# A minibinder against an actinomycete CobQ/CobB/MinD/ParA domain

The target is a CobQ/CobB/MinD/ParA nucleotide binding domain-containing protein from Actinomycetes.

Target sequence: MPAFSVALLNLKPGTGKTTSAVWLAHTFAAAGHQVLLVDADPAGSALEWSDLAAMDPRLPPAAAFPFRIVALPSRRLHLRLAEIAHPDDVVIIDAPQLEDHSGIARSAMRYVDEILIPCAPSPIEINRTTPVRDEIAELQDLRDEPARSAVLLTRCITRAHSTANARETLSDMGYEVLRTTVPRLEVYAQSFGLPIPDTGRGVWREVAGDLNERRASLRKVRLWQQNGSGARLR

Starting binder: DDDDDEPFVIVEDNFGNMRVVEDLEDLTLSGLTDDQKAAVKEAGKGLNPNAKSITLTIVVAPGERAKFDYTQEEFLKL

A model of the two together, with the target as the first chain:
Amino acid sequence: MPAFSVALLNLKPGTGKTTSAVWLAHTFAAAGHQVLLVDADPAGSALEWSDLAAMDPRLPPAAAFPFRIVALPSRRLHLRLAEIAHPDDVVIIDAPQLEDHSGIARSAMRYVDEILIPCAPSPIEINRTTPVRDEIAELQDLRDEPARSAVLLTRCITRAHSTANARETLSDMGYEVLRTTVPRLEVYAQSFGLPIPDTGRGVWREVAGDLNERRASLRKVRLWQQNGSGARLR
Amino acid sequence: DDDDDEPFVIVEDNFGNMRVVEDLEDLTLSGLTDDQKAAVKEAGKGLNPNAKSITLTIVVAPGERAKFDYTQEEFLKL
Repeated sequence: MPAFSVALLNLKPGTGKTTSAVWLAHTFAAAGHQVLLVDADPAGSALEWSDLAAMDPRLPPAAAFPFRIVALPSRRLHLRLAEIAHPDDVVIIDAPQLEDHSGIARSAMRYVDEILIPCAPSPIEINRTTPVRDEIAELQDLRDEPARSAVLLTRCITRAHSTANARETLSDMGYEVLRTTVPRLEVYAQSFGLPIPDTGRGVWREVAGDLNERRASLRKVRLWQQNGSGARLR
Repeated sequence: DDDDDEPFVIVEDNFGNMRVVEDLEDLTLSGLTDDQKAAVKEAGKGLNPNAKSITLTIVVAPGERAKFDYTQEEFLKL
């Protein structure tokens, strides 16, 4: 099992899922973690981003993403990652839309410690979180250690009541909502295909911090399992 | 139960870009058949075009694997 794993999941396209996965992966790598980015979406957007960024004349051709990336649009990705992920990896999965590729999305949900649902502070996107939550609840009966889930509010407008209203609504629905919100910024909207700058003190560093705090809570629950298959005695 | 022992190949370039080739008939640790080579070369088209080396990892069961290292030129000649 990797050190930590998180899947970015949504019901429908257009939530900024791939952007969130790529920025988060770069943020963990900049913090000194070993990162594995899993492109589980058959559309292949994260891989295409990596390829386009590798052609950037401002960088050596070799260096667009400072971490490993694997294409795994497979209903069996939870089994394949057992042979690919390193024990020290932070694994980030860009999962496909639940509506279109439920088998792949379910495989990702079976694997990860955390399910992160990007959501704009709008009624339609809030409503679209419900099928993802329902799928997570169904899978809890299939796992010994069910994944935690949280909403990440993205594309937020700083002084709008919509962000506070969305947080209140999501909390009333029983979600955990990450403390950090990601603002609607041109740098995110225009980032596809470009290298990601080192933003070690930006909002994505705070998102990674929120996830690390949640990771610490998961480790307390899993203490008796940290050496299960690798016990000192055979 | 329906997917546990299926063999696969990992194709990885020296930059850490990886592809996985599944649904291969009669995969063994000793190497690839001509049909398996064709599938692996097709997957390799998605790797970094500036890669200098490519590693194939054949996985036939959990923990049962073999690695083969190629230069890019050798990989194209598979």

All the structures and binding effects described here are computed predictions, not measurements.

## The binder's loops and first two strands

The first mutant swaps binder aspartate 26 to asparagine, at a loop position with no lasting target contact. The model suggests that this leaves predicted affinity about where it was. Asn26 stays clear of the target too, so its charge probably matters little. Two contacts appear elsewhere, including a salt bridge from binder Asp2 to target Arg75, but the starting design remains the baseline.

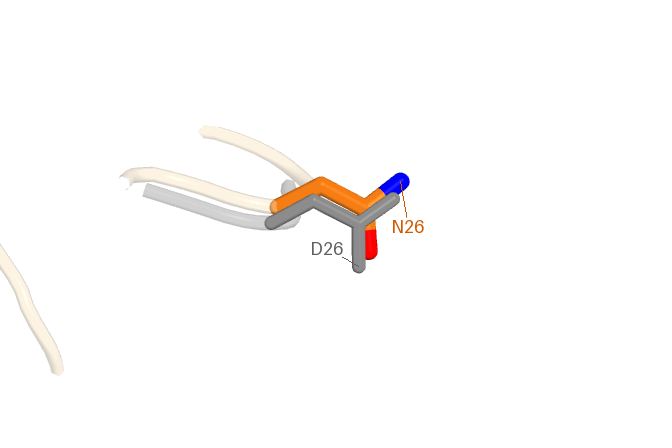
Binder aspartate 26 to asparagine, with no target residue near enough to draw; close-ups show old side chains in gray, new ones in orange and target residues in blue. Only one of the repeated predictions is pictured each time, with dashes for its possible hydrogen bonds; the discussion ignores those that don't recur across predictions.

Next come methionine 18 to tyrosine, glycine 63 to tyrosine and arginine 65 to histidine. Met18, on the binder's second strand, lies against target Arg68, Val70 and Ile84 and makes backbone hydrogen bonds with target Ile69 and Ala71. The binder's Gly63 and Arg65 both hydrogen-bond to target Glu83, and Arg65 adds a salt bridge. The thing to know about this trio is that it greatly weakens the predicted interaction. No reliable placement emerges. Crowding by the tyrosines or loss of the arginine's charge could each be responsible.

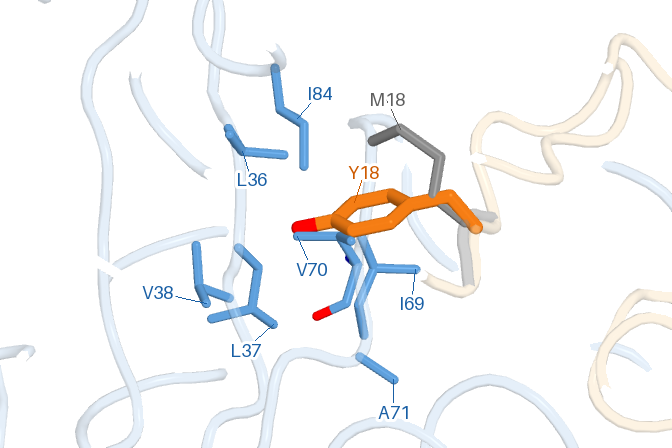
Methionine 18 to tyrosine, laid onto the earlier pose, near target Leu36, Ile69, Val70, Ala71 and Ile84.

Another mutant combines aspartate 4 to glutamate, phenylalanine 8 to lysine and asparagine 50 to serine. Phe8, on the first strand, rests against target Arg80 and Glu83, while the loop residues Asp4 and Asn50 graze target Leu79 and contact target Pro61, respectively. In simulations of the complex, this variant is predicted to bind far less favorably than the baseline. The binder docks differently, and none of the new residues holds a contact. I suspect the exchange of a ring for a positive charge beside target Arg80, though the swaps cannot be separated.

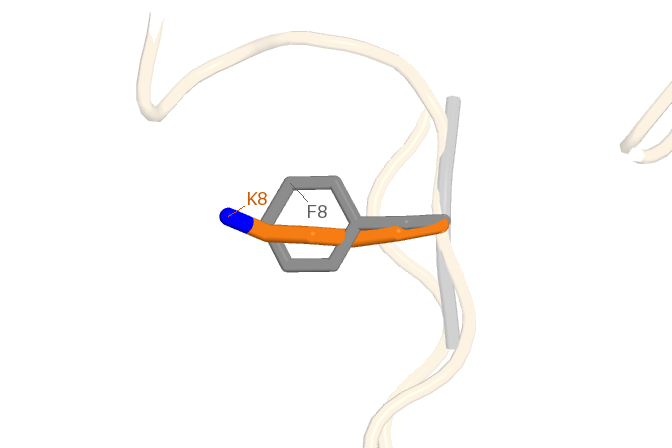
Phenylalanine 8 to lysine, with the old binder laid onto the new pose and no target residue close enough to draw.

## The side facing target Leu47, and outlying loops

Binder arginine 19 to lysine alters a second-strand residue that leans on target Leu47. The model suggests that the swap leaves predicted affinity higher than before, and this mutant becomes the baseline. Lys19 touches both Leu47 and Ala71 of the target. Binder Asn17 also reaches target Leu47, binder Pro49 meets target Asp51, and binder Asn50 hydrogen-bonds to the backbone of target Ala54. Lysine's slimmer tip may fit this nonpolar patch more easily than a broad guanidinium group.

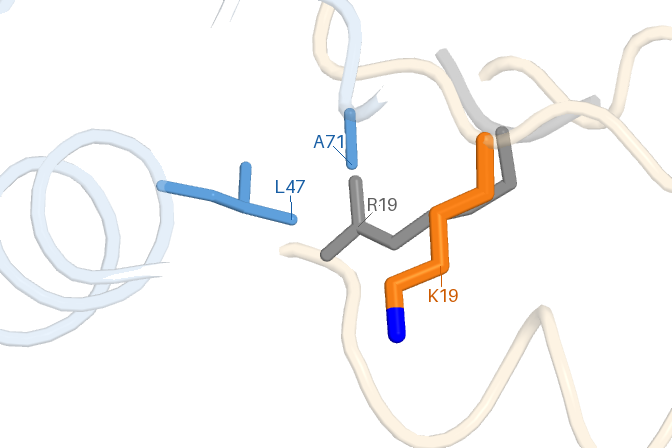
Arginine 19 to lysine beside target Leu47 and Ala71.

Serine 30 to aspartate changes a binder loop residue that stays off the target. The predicted interaction is essentially unaffected, and the baseline stands. Asp30 finds no partner either. The bond from binder Asn50 to target Ala54 disappears, which suggests it contributes little.

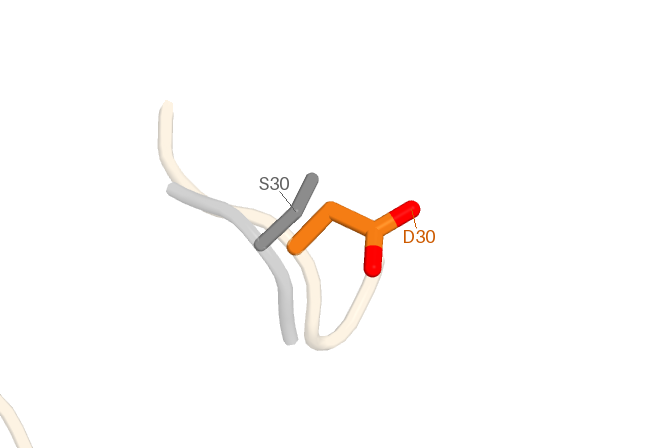
Serine 30 to aspartate, with no target residue within drawing range.

Now take aspartate 5 to asparagine, asparagine 17 to isoleucine and lysine 19 to methionine. Binder Asp5 has no stable contact, Asn17 touches target Leu47 and Ile69 and hydrogen-bonds to target Asp51, and Lys19 covers target Leu47 and Ala71. In simulations, this variant is predicted to bind more favorably than the baseline, and all three swaps are carried forward. Asn5 remains free, Ile17 touches only target Ile69, and Met19 keeps both of the lysine's partners. Binder Pro49 and Asn50 let go of the target. Nonpolar side chains are plausibly cheaper to bury here than an amide and a charge, but no single swap can claim the gain.

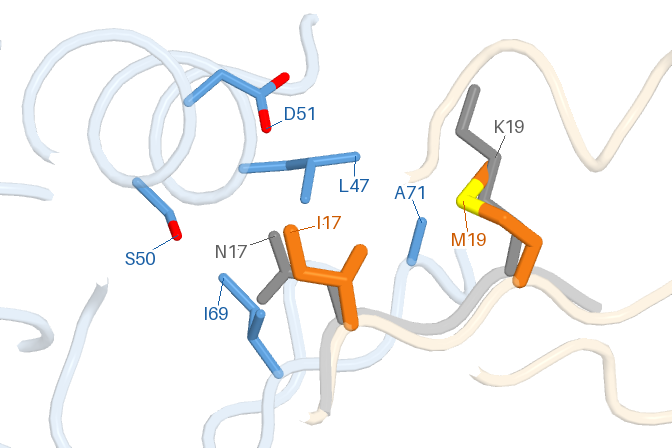
Asparagine 17 to isoleucine and lysine 19 to methionine, with target Leu47, Ser50, Asp51, Ile69 and Ala71.

## Around the target's Arg80 helix and its neighboring strand

Binder glutamate 22 to tryptophan replaces a loop residue that hydrogen-bonds to target Ser74 and forms a salt bridge with target Arg80. The model suggests that predicted affinity ends up much lower. Trp22 lies against target Leu72, Ser74 and Arg80 but makes neither polar bond. Binder Glu6 picks up a salt bridge to target Arg80, yet binder Phe8, Ile10 and Gly63 lose their respective contacts with target Arg80, Ile84 and Glu83. The ring seems both to forfeit a well-matched charge and to disturb the fit along the helix.

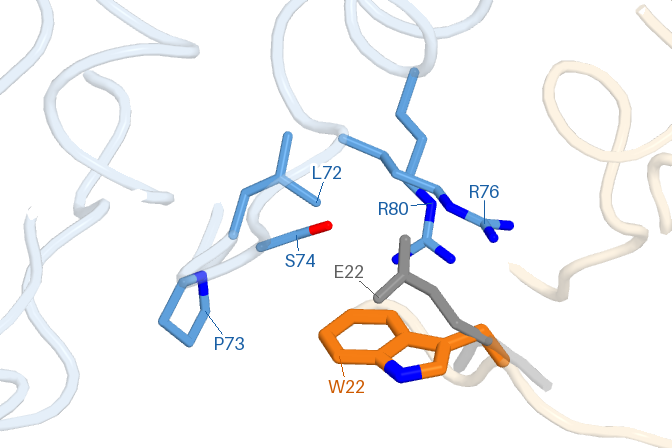
Glutamate 22 to tryptophan among target Leu72, Pro73, Ser74, Arg76 and Arg80.

The next mutant carries isoleucine 10 to lysine, methionine 18 to phenylalanine and arginine 65 to phenylalanine. Binder Ile10 and Met18 share target Ile84, Met18 also pairs with the target's strand, and Arg65 holds target Glu83. Together the swaps sharply weaken the predicted interaction, and the model cannot settle on a docking arrangement. Each is a plausible culprit: a charge beside a greasy residue, a rigid ring replacing a flexible chain, and the removal of a salt bridge.

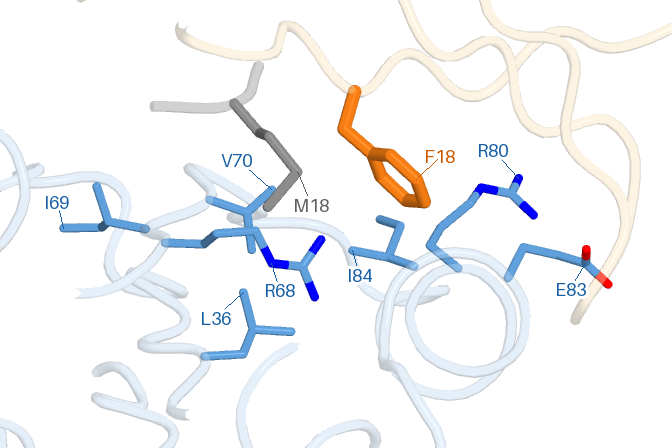
Methionine 18 to phenylalanine, laid onto the earlier pose, near target Arg68, Ile69, Val70 and Ile84.

Then come methionine 19 to histidine, asparagine 50 to glutamate and lysine 52 to glutamate. Of these binder residues, only Met19 engages the target, at Leu47 and Ala71. In simulations, the variant is expected to bind about as favorably as the baseline, which is kept. His19 retains target Ala71 but loses Leu47, Glu50 skims target Pro61, and Glu52 touches nothing. Binder Asp4 also leaves target Leu79. Position 19 appears to have some latitude, unless the swaps offset one another.

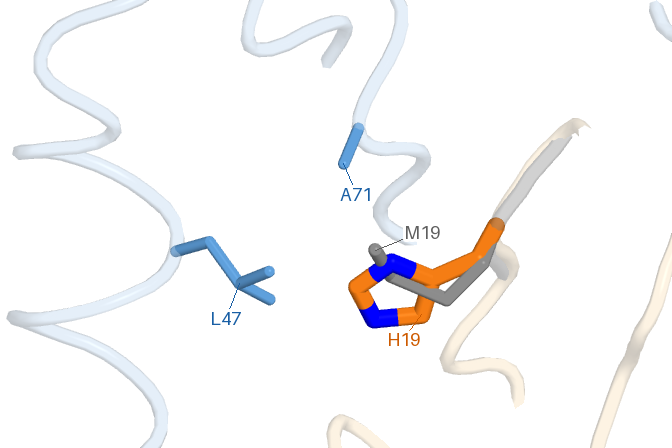
Methionine 19 to histidine beside target Leu47 and Ala71.

Phenylalanine 8 to methionine, glutamate 22 to lysine and aspartate 23 to serine all face target arginines. Binder Phe8 contacts target Arg80 and Glu83, Glu22 bonds to target Ser74 and Arg80, and Asp23 forms a salt bridge with target Arg76. The model suggests that the combination leaves computed affinity far lower. Met8 keeps the ring's partners, but Lys22 merely lies against target Arg80 and Ser23 detaches. The likeliest explanation is electrostatic, since both salt bridges go and a positive charge arrives among arginines.

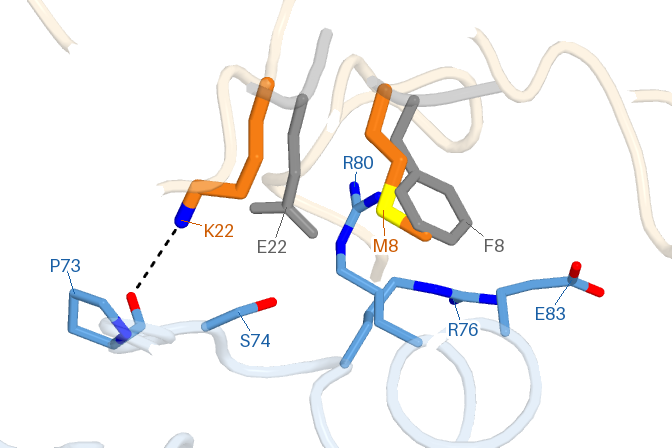
Glutamate 22 to lysine and phenylalanine 8 to methionine, with target Ser74, Arg76, Arg80 and Glu83.

Another set is isoleucine 10 to threonine, glutamate 22 to tyrosine and valine 40 to isoleucine. Binder Ile10 touches target Ile84, Glu22 holds target Ser74 and Arg80, and Val40 sits in a helix away from the target. These swaps weaken the predicted interaction. Thr10 still reaches target Ile84, Tyr22 only rests against target Ser74, and Ile40 makes no contact. Binder Phe8 gains target Ile84, and a salt bridge from binder Glu12 to target Arg68 appears as binder Met18 loses that arginine. The missing carboxylate at 22 is again a reasonable suspect.

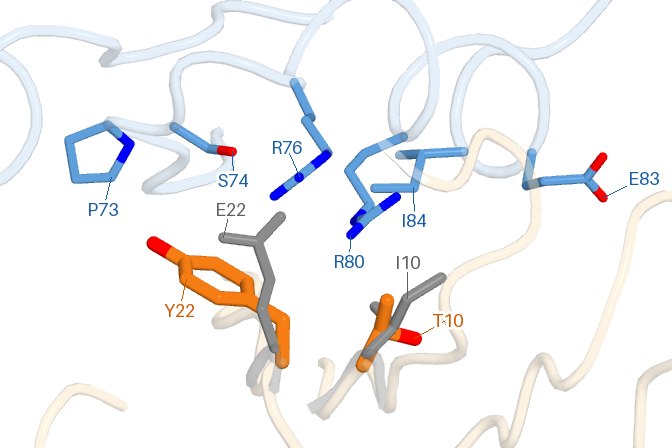
Glutamate 22 to tyrosine and isoleucine 10 to threonine, with target Ser74, Arg76, Arg80, Glu83 and Ile84.

Binder proline 62 to methionine changes a loop residue that only brushes target Glu83. In simulations, this variant is predicted to bind far less favorably than the baseline and finds no dependable position on the target. So faint a contact does not explain the loss. Proline restricts the backbone, and it may shape the turn that presents binder Gly63 and Arg65 to target Glu83.

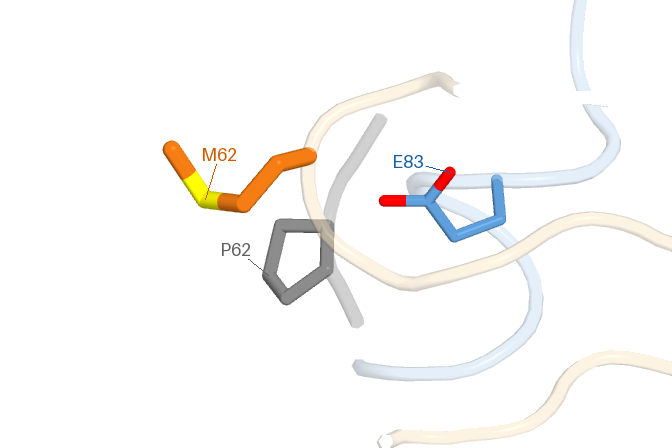
Proline 62 to methionine, laid onto the earlier pose, beside target Glu83.

## The binder's N-terminus and the edge facing target Leu72

Aspartate 3 to tryptophan falls in the binder's acidic tail, at a position with no persistent contact in the baseline. The model suggests that predicted affinity stays about the same, so the swap is not kept. Trp3 lies against target Arg75 and Arg76, and binder Glu6 gains a backbone hydrogen bond to target Arg80. Pinning down a flexible tail may cost as much as those contacts return.

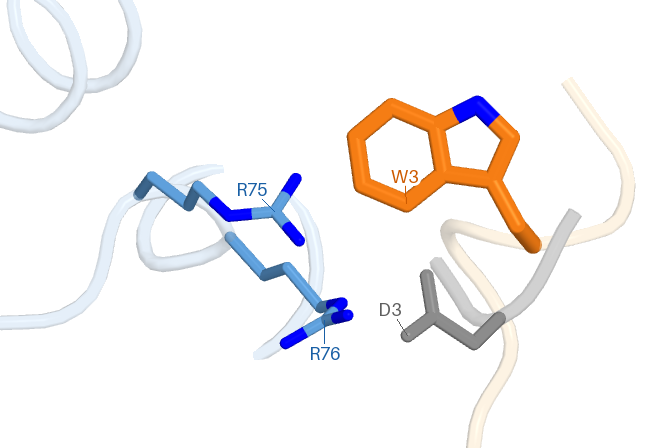
Aspartate 3 to tryptophan beside target Arg75 and Arg76.

Methionine 19 to leucine, valine 20 to tryptophan and glutamate 22 to tyrosine come together. Binder Met19 covers target Leu47 and Ala71, Val20 meets target Leu72, and Glu22 bonds to target Ser74 and Arg80. The predicted interaction is much weaker, with no convincing docked arrangement. Tryptophan may be too large for the valine's place, and the carboxylate at 22 is gone again, though neither effect is isolated.

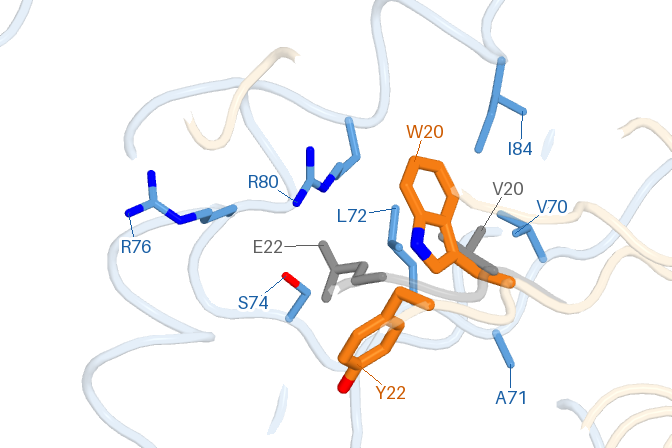
Valine 20 to tryptophan and glutamate 22 to tyrosine, near target Val70, Leu72, Ser74, Arg76 and Arg80.

Binder aspartate 1 to leucine replaces a glancing contact with target Arg75. In simulations, the variant is predicted to bind about as favorably as the baseline and is not adopted. Leu1 has no lasting partner, as one might expect of a loose chain end.

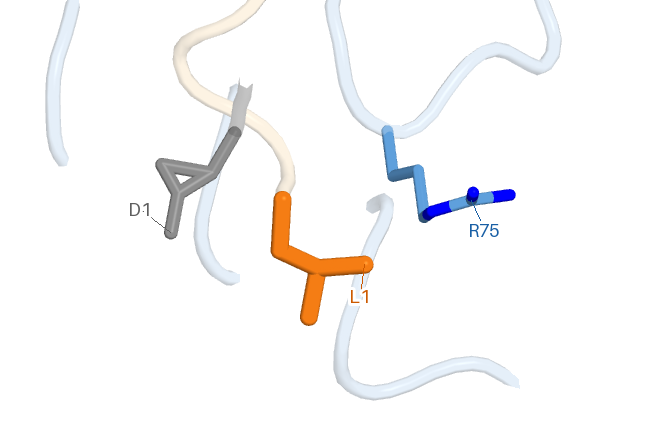
Aspartate 1 to leucine near target Arg75.

Binder glutamate 6 to methionine alters a tail residue that just reaches target Arg80. The model suggests that computed affinity is little changed, and the baseline holds. Met6 makes a backbone hydrogen bond to target Arg80, and binder Glu22 gains packing against the same arginine. That bond needs no particular side chain, and apparently adds little.

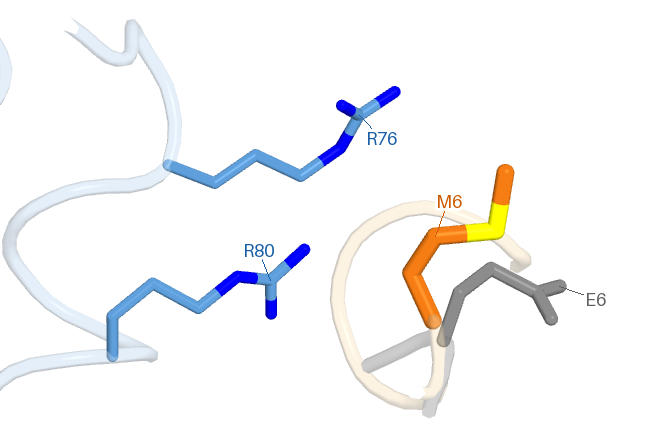
Glutamate 6 to methionine near target Arg76 and Arg80.

## What this target wants

The best design carries aspartate 5 to asparagine, asparagine 17 to isoleucine and arginine 19 to methionine. It is predicted to bind far more favorably than the start, with a confidently modelled interface.

Final binder: DDDDNEPFVIVEDNFGIMMVVEDLEDLTLSGLTDDQKAAVKEAGKGLNPNAKSITLTIVVAPGERAKFDYTQEEFLKL

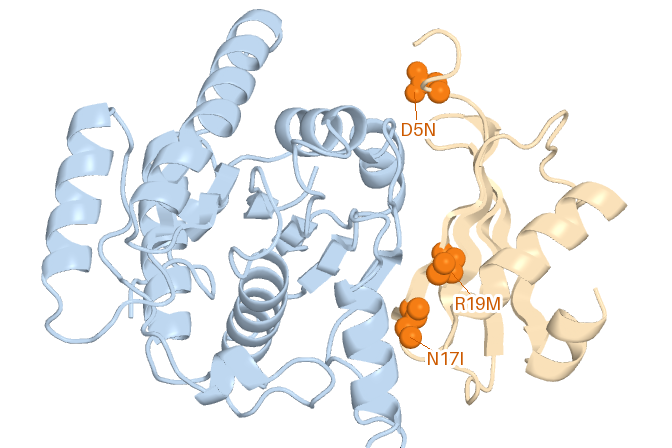
The final complex, with the target in pale blue, the binder in pale orange and side chains that differ from the start as orange spheres.

The predictions favor a binder strand that pairs, through the backbones of Gly16 and Met18, with target Ile69 and Ala71. Its side chains are best left nonpolar and moderate in size: Ile17 against target Ile69, Met18 against target Val70 and Ile84, Met19 over target Leu47 and Ala71, and Val20 against target Leu72. Binder Phe8 and Ile10 extend that packing onto the target's helix.

Around this core, the predictions favor complementary charges, with binder Glu22 facing target Arg80 and Ser74, binder Asp23 facing target Arg76, and binder Arg65 facing target Glu83, next to an intact Pro62–Gly63 turn.

The clearest things to avoid are replacing Glu22 or Pro62, since a single swap at either greatly lowers predicted affinity. Aromatic rings at 18 or 20 and lysine at 8 or 10 also look unfavorable, although they appear only alongside other swaps. Single swaps in the binder's tail and at positions 26 and 30 make little predicted difference, even when they add contacts.